# Nanobody design against a bacterial YgiT-type zinc finger protein

Target, the YgiT-type zinc finger protein: MKHICPNCEKITNVQHIKTDEDITIKGKRINVPVEYYRCLECGGEFDDPKSNHDPLAIAYKEYRRSHATGPV

Starting nanobody, numbered sequentially along its chain: QVQLVESVGGLVQPGDSLRLSCAASGPHVNSYTLAWFRQVPGKEREFVSHIDYDGSTDYADSVEGRFTISRDSAKRTVYLQMNTLAPEDTAAYYCAAAWTIGDDLSLPEVYQSWGQGTLVTVSS

This is the structural model for those sequences.
Amino acid sequence: MKHICPNCEKITNVQHIKTDEDITIKGKRINVPVEYYRCLECGGEFDDPKSNHDPLAIAYKEYRRSHATGPV
Amino acid sequence: QVQLVESVGGLVQPGDSLRLSCAASGPHVNSYTLAWFRQVPGKEREFVSHIDYDGSTDYADSVEGRFTISRDSAKRTVYLQMNTLAPEDTAAYYCAAAWTIGDDLSLPEVYQSWGQGTLVTVSS
Repeated sequence: MKHICPNCEKITNVQHIKTDEDITIKGKRINVPVEYYRCLECGGEFDDPKSNHDPLAIAYKEYRRSHATGPV
Repeated sequence: QVQLVESVGGLVQPGDSLRLSCAASGPHVNSYTLAWFRQVPGKEREFVSHIDYDGSTDYADSVEGRFTISRDSAKRTVYLQMNTLAPEDTAAYYCAAAWTIGDDLSLPEVYQSWGQGTLVTVSS
């Protein structure tokens, strides 16, 4: 797909990456979805500053759910 | 994945200053905690300092008042300014990164990514 690459400072072909990463919350490893882009011209990896995707917030929400000991 | 590359170390004399830098690359790296550890051969890695994603800092007692950690989010770089160096500061210095909240950041096992280390030698 096409996206502005902050390292090249122009529109380039980029790959949209969707993967799972571990974030540790109070000693617990929480696997969360992470999204970012990789520029196919320079190899630079970046996230969209206008995205509302917040892996820390997702991890903390999942941490609270798994420690809440059942339905609340 | 976050990758970490330490800059130059060096050989200095007691009382000298030295600044280390660590370039961090990867997505979301500005939301990571960045840290410096050091290791003398035959000993375990020793916590030196950390700086959290919100700019909060902490220091080992042995370096507080002499060392300053800082980060430049635009350059994705963490720095360690080391002043008043002494022979006991001789070690391999490692940059480390952790994507974490609420952990004991003085523990090396909390950190998921590590640089290859850079040698700082303070002559005796």

All structures here were computed, and every statement about binding is a prediction from those models rather than a measurement.

## CDR1 and CDR3

When the first trial put proline in place of the binder's Ser31 and lysine in place of its Asp103, predicted binding declined steeply. Ser31 had rested against the target's Leu56, while Asp103 had hydrogen-bonded to the backbone of the target's Lys26 and Gly27. The variant could not be placed reliably on the target, and the loss could not be assigned to either replacement. The starting design remained the template, the best design so far.

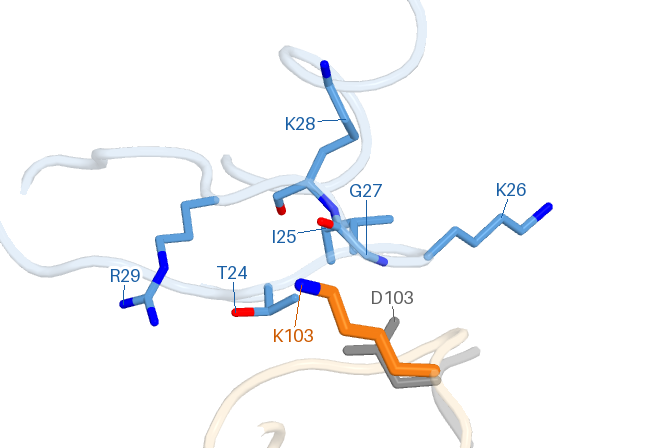
Lysine (orange) in place of Asp103 (gray), overlaid on the earlier pose near target residues Thr24 to Arg29 (blue). Only one of the repeated predictions is pictured each time, with dashes for its possible hydrogen bonds; the text counts only contacts that most of the models share.

Introduced into the template, isoleucine in place of Ser31 produced a large loss in predicted binding. A greasy side chain might seem a natural partner for the target's Leu56, but no dependable complex emerged. The branched isoleucine may have needed more room than serine had.

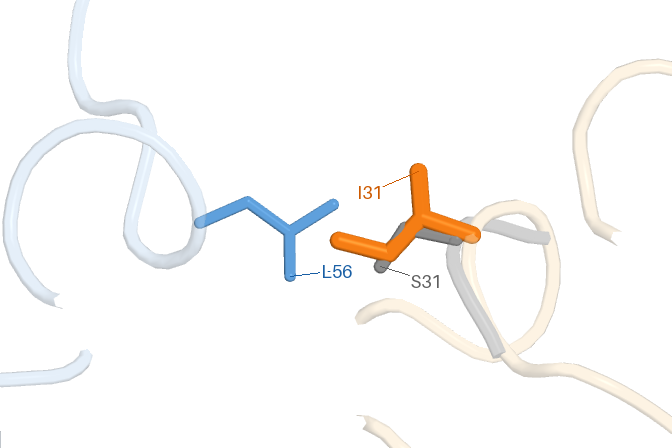
Isoleucine in place of Ser31, overlaid on the earlier pose beside target Leu56.

According to the prediction, phenylalanine in place of Ser31 made the binder much worse at holding the target. Serine's contact with the target's Leu56 gave way to an uncertain pose. As with isoleucine, added hydrophobic bulk apparently did not suit this spot at the start of a target helix.

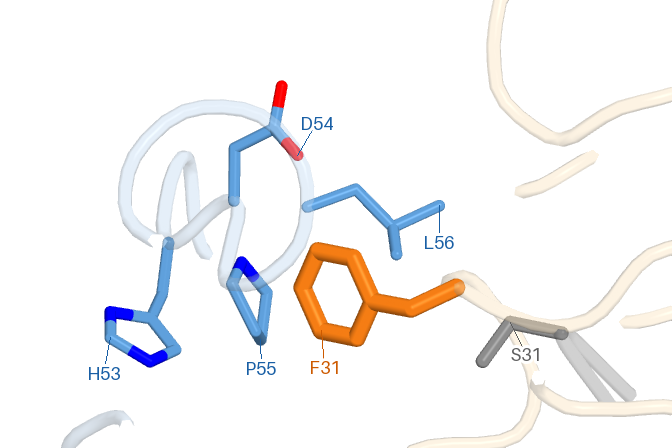
Phenylalanine in place of Ser31, with target residues His53 to Leu56.

With leucine in place of Gly102 and isoleucine in place of Asp103, modelled binding was greatly diminished. Gly102 had only grazed the target's Lys26, and the variant found no convincing position. The pair removed both glycine's backbone freedom and aspartate's hydrogen-bonding group, and either could have mattered beside this target loop.

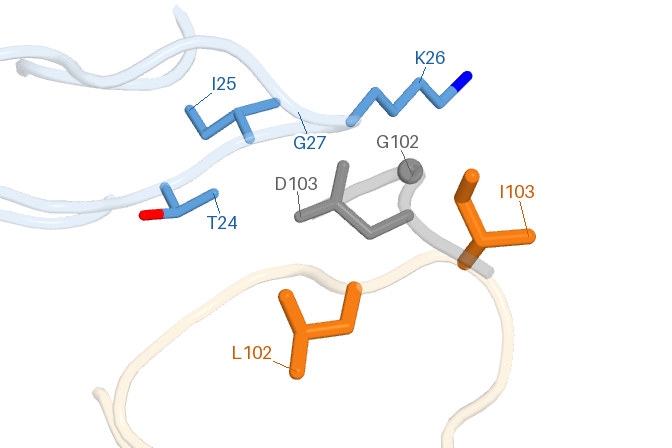
Leucine in place of Gly102 and isoleucine in place of Asp103, near target residues Thr24 to Gly27.

For the variant with phenylalanine in place of Pro27, engagement with the target was expected to fade sharply. The binder's proline had lain against Tyr36 and Glu45, both on target strands. An aromatic ring can stack on tyrosine, but this variant had no trustworthy pose, perhaps because the site favored something compact.

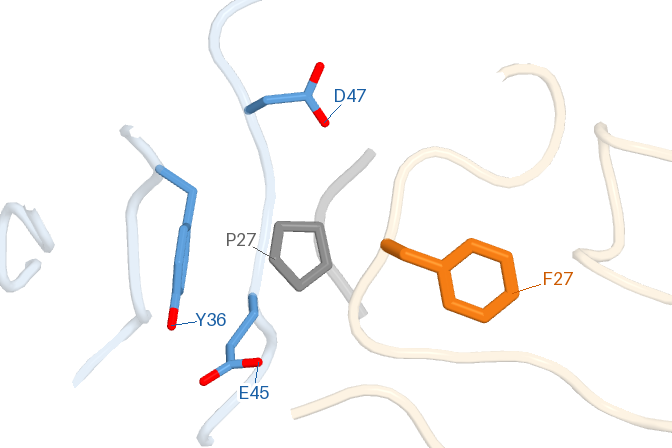
Phenylalanine in place of Pro27, overlaid on the earlier pose with target Tyr36, Glu45 and Asp47.

When tyrosine was introduced in place of Ile101, predicted binding fell a long way. The binder's isoleucine had made backbone-to-backbone hydrogen bonds with the target's Thr24 and Lys26 while its side chain met Ile25 and Leu56. The variant's placement was uncertain. A long, polar-tipped ring may have fitted poorly between those aliphatic residues and disturbed the backbone pairing.

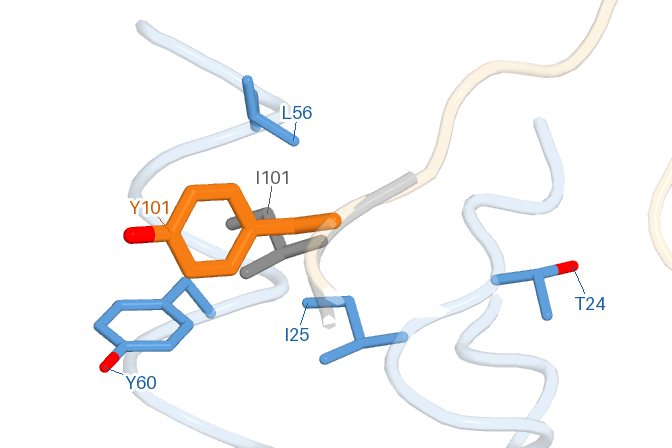
Tyrosine in place of Ile101, with target Thr24, Ile25, Leu56 and Tyr60.

Arginine in place of Pro27 produced a heavy loss in computed binding. The target's Glu45 offered an opposite charge, yet no reliable arrangement succeeded proline's packing on Tyr36 and Glu45. Charge complementarity was evidently not enough here.

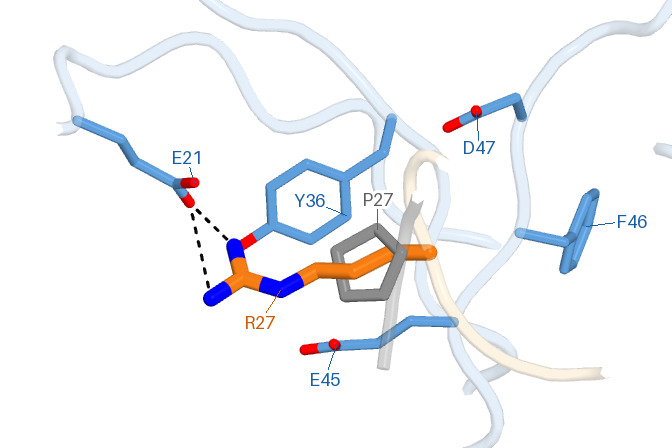
Arginine in place of Pro27, with target Glu21, Tyr36, Glu45, Phe46 and Asp47.

The model rated the binder with serine in place of Pro27 far worse at holding the target. It too lacked a settled pose. Since serine is small, crowding could not explain every loss at this position; the target's Tyr36 may also have favored a nonpolar neighbor.

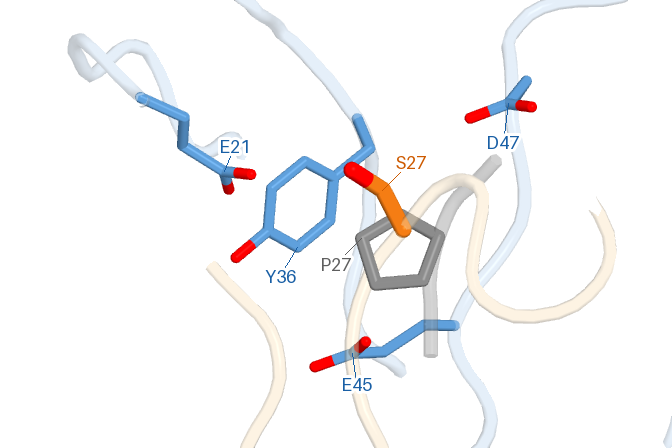
Serine in place of Pro27, with target Glu21, Tyr36, Glu45 and Asp47.

With proline in place of Ser31, this time alone, predicted binding was severely weakened. The contact with the target's Leu56 could no longer be established, so this replacement was damaging even without the lysine of the first trial. Proline restricts the backbone and, like isoleucine and phenylalanine, lacks serine's hydroxyl, which may have helped shape CDR1.

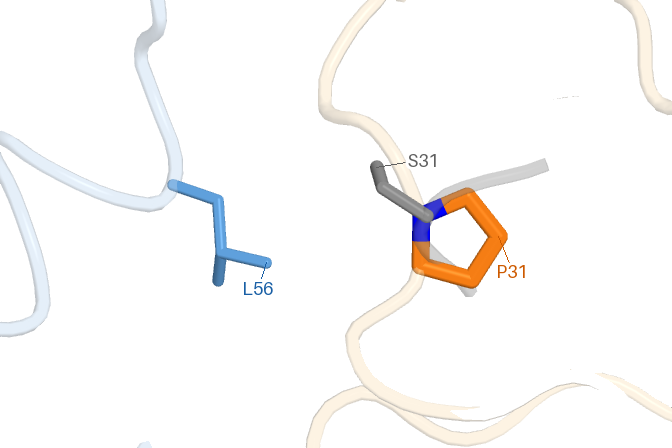
Proline in place of Ser31, beside target Leu56.

The variant with arginine in place of His28 was expected to engage the target less well, a clear drop though milder than the earlier ones. The binder's histidine had hydrogen-bonded to the backbone of the target's Glu35, used its own backbone to bond with Asp47, and packed against Asp47 and Pro55. Arginine yielded no dependable pose, suggesting that the short, flat ring counted for more than a positive charge near these acids.

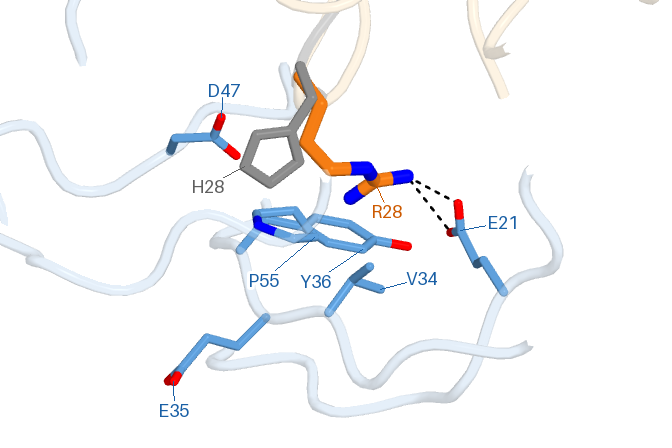
Arginine in place of His28, with target residues including Glu35, Asp47 and Pro55.

When alanine in place of Trp99 and histidine in place of Thr100 entered the template together, modelled binding declined drastically. Trp99 had covered the target's Ile23, Val34 and Pro55 and paired with Thr24 through the backbone. Thr100 had also touched Thr24 and hydrogen-bonded to its backbone. The variant could not be positioned with confidence. Losing the large indole was a plausible cause, but the replacements were not tested separately.

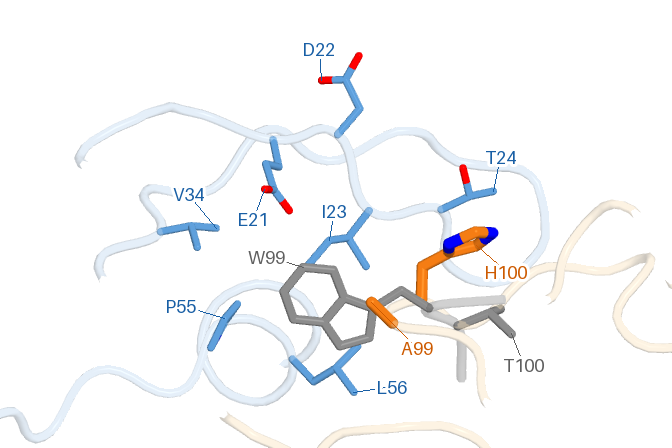
Alanine in place of Trp99 and histidine in place of Thr100, with target residues including Ile23, Thr24, Val34 and Pro55.

## CDR2

Introduced into the template, arginine in place of Tyr53 produced a gain in predicted binding. The binder's tyrosine had made no consistent contact, whereas arginine formed a salt bridge with the target's Asp54 and packed against Leu56. Its charged tip and long aliphatic stem seemed well matched to an acid lying beside a hydrophobic residue. This variant became the template.

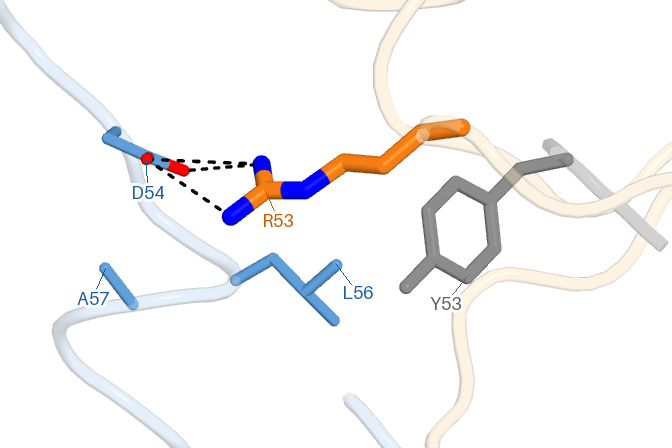
Arginine in place of Tyr53, with target Asp54, Leu56 and Ala57.

## CDR1, CDR3 and their flanks

According to the prediction, histidine in place of Asp103 left the binder much less able to hold the target. In the current template, the aspartate had hydrogen-bonded to the backbone of the target's Gly27; with histidine, the whole pose was in doubt. A short carboxylate may have suited this loop, which carries lysines on both sides of the glycine.

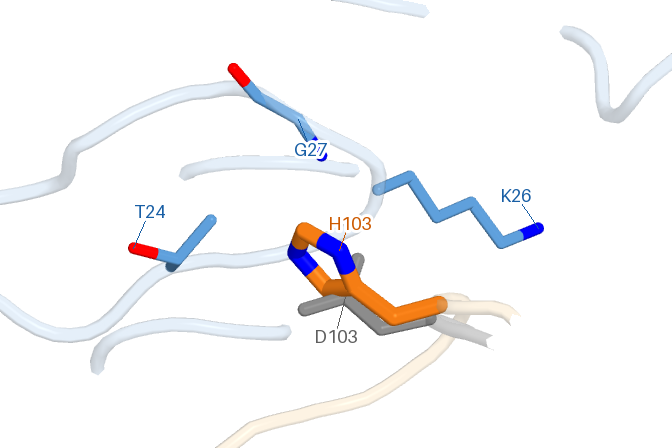
Histidine in place of Asp103, with target Thr24, Lys26 and Gly27.

With lysine in place of the binder's Gly26, computed binding was greatly reduced. The glycine had formed a backbone-to-backbone hydrogen bond with the target's Glu45, and the lysine variant had no credible pose despite the nearby acid. That close approach may have depended on glycine's flexibility or its lack of a side chain.

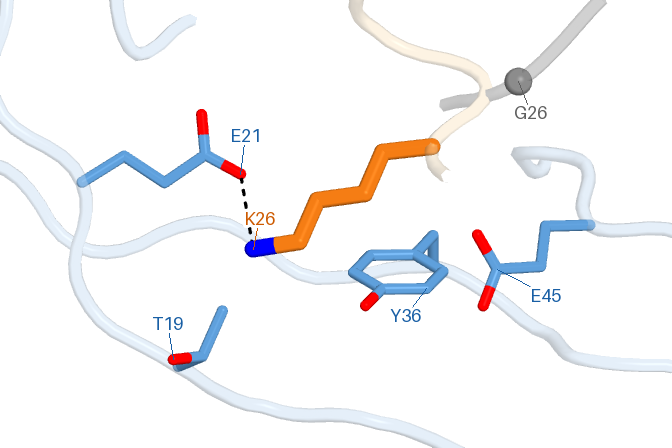
Lysine in place of Gly26, with target Thr19, Glu21, Tyr36 and Glu45.

For the variant with leucine in place of Pro27 and glutamate in place of Asp103, predicted engagement faded markedly. Neither the packing on the target's Tyr36 and Glu45 nor the bond to its Gly27 could be confirmed, as the pose was unreliable. Both replacements kept the general chemistry but added reach, hinting that size mattered at one site or both.

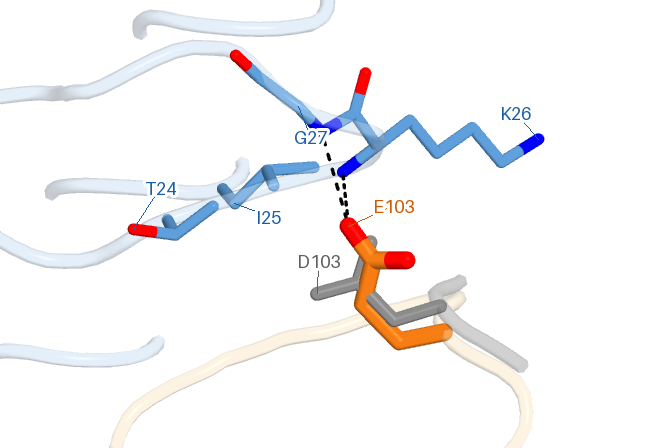
Glutamate in place of Asp103, with target residues Thr24 to Gly27.

When threonine was introduced in place of Ser31 along with proline in place of Asp103, modelled binding dropped steeply. Threonine, another small hydroxyl residue, still lay against the target's Leu56. Proline lost the hydrogen bond to the target's Gly27 and made no lasting contact. The contacts pointed toward position 103, although the pairing did not clear threonine.

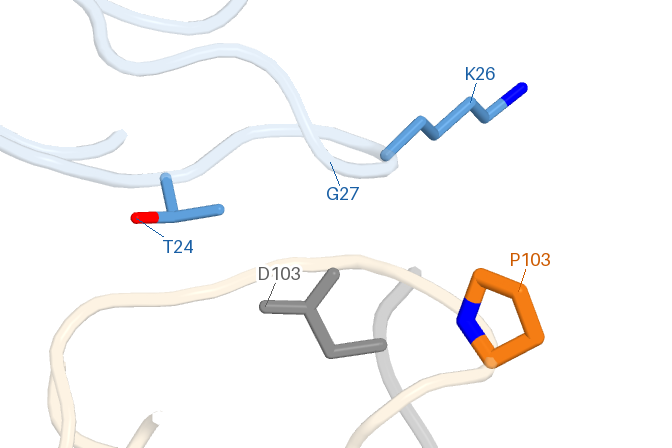
Proline in place of Asp103, with target Thr24, Lys26 and Gly27.

Alanine in place of Pro27, together with isoleucine in place of Val110, produced a gain in predicted binding. Alanine kept the packing on the target's Tyr36 and Glu45, added Phe46, and made a backbone-to-backbone hydrogen bond with Glu45. It is small and nonpolar and, unlike proline, has a backbone NH, which may explain the fit. Position 110 had no stable target contact before or after, and the binder's Trp99 lost a contact with the target's Leu56. Neither replacement was isolated, and both were carried into the template.

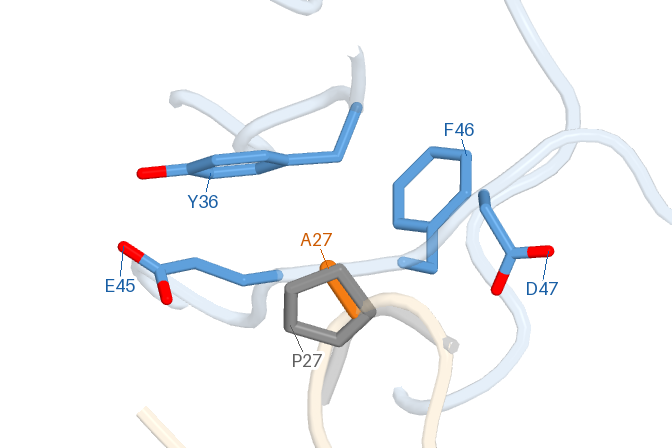
Alanine in place of Pro27, with target Tyr36, Glu45, Phe46 and Asp47.

According to the prediction, tyrosine in place of Ser106 made the binder better at holding the target. Neither residue touched the target consistently, and two hydrogen bonds disappeared: binder Trp99 to target Thr24, and binder Asp103 to target Gly27. The contacts did not explain the gain. The replacement was kept.

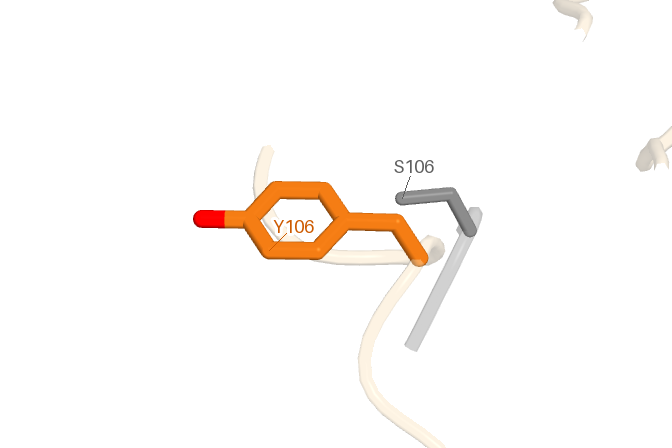
Tyrosine in place of Ser106, with no target residue near enough to show.

## The interface as a whole

The best design carried Ala27, Arg53, Tyr106 and Ile110. It was predicted to bind far better than the start, with a confidently modelled interface.

Its sequence: QVQLVESVGGLVQPGDSLRLSCAASGAHVNSYTLAWFRQVPGKEREFVSHIDRDGSTDYADSVEGRFTISRDSAKRTVYLQMNTLAPEDTAAYYCAAAWTIGDDLYLPEIYQSWGQGTLVTVSS

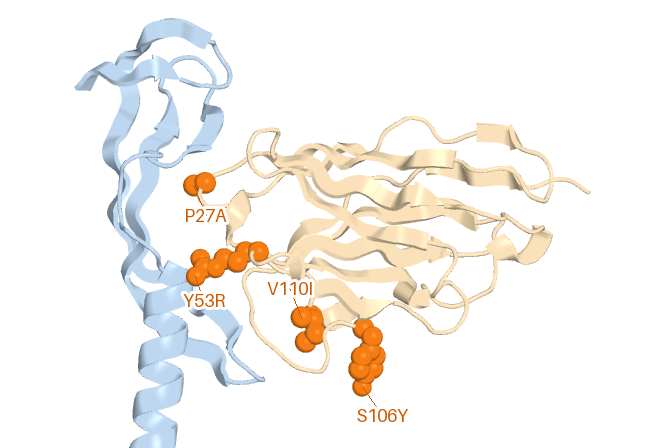
The final complex, with the target pale blue, the binder pale orange and the side chains that differ from the start as orange spheres.

The predictions favored a hydrophobic CDR3 core, with the binder's Trp99 over the target's Ile23, Val34 and Pro55, and its Ile101 against Ile25, Leu56 and Tyr60. Binder Thr100 and Ile101 secured this core through hydrogen bonds to the target backbone at Thr24 and Lys26. Aspartate was preferred at binder position 103: every variant replacing it fared much worse, even though its hydrogen bond was absent from the final model.

Around CDR1, the models favored close-fitting binder residues: glycine at 26, a small nonpolar side chain at 27 against target Tyr36, histidine at 28 between target Glu35, Asp47 and Pro55, and serine at 31 beside target Leu56. Positive charge was rewarded at binder position 53, where arginine reached the target's Asp54. The predictions argued against long basic side chains at binder positions 26 to 28, bulk or proline at 31, and tyrosine at 101.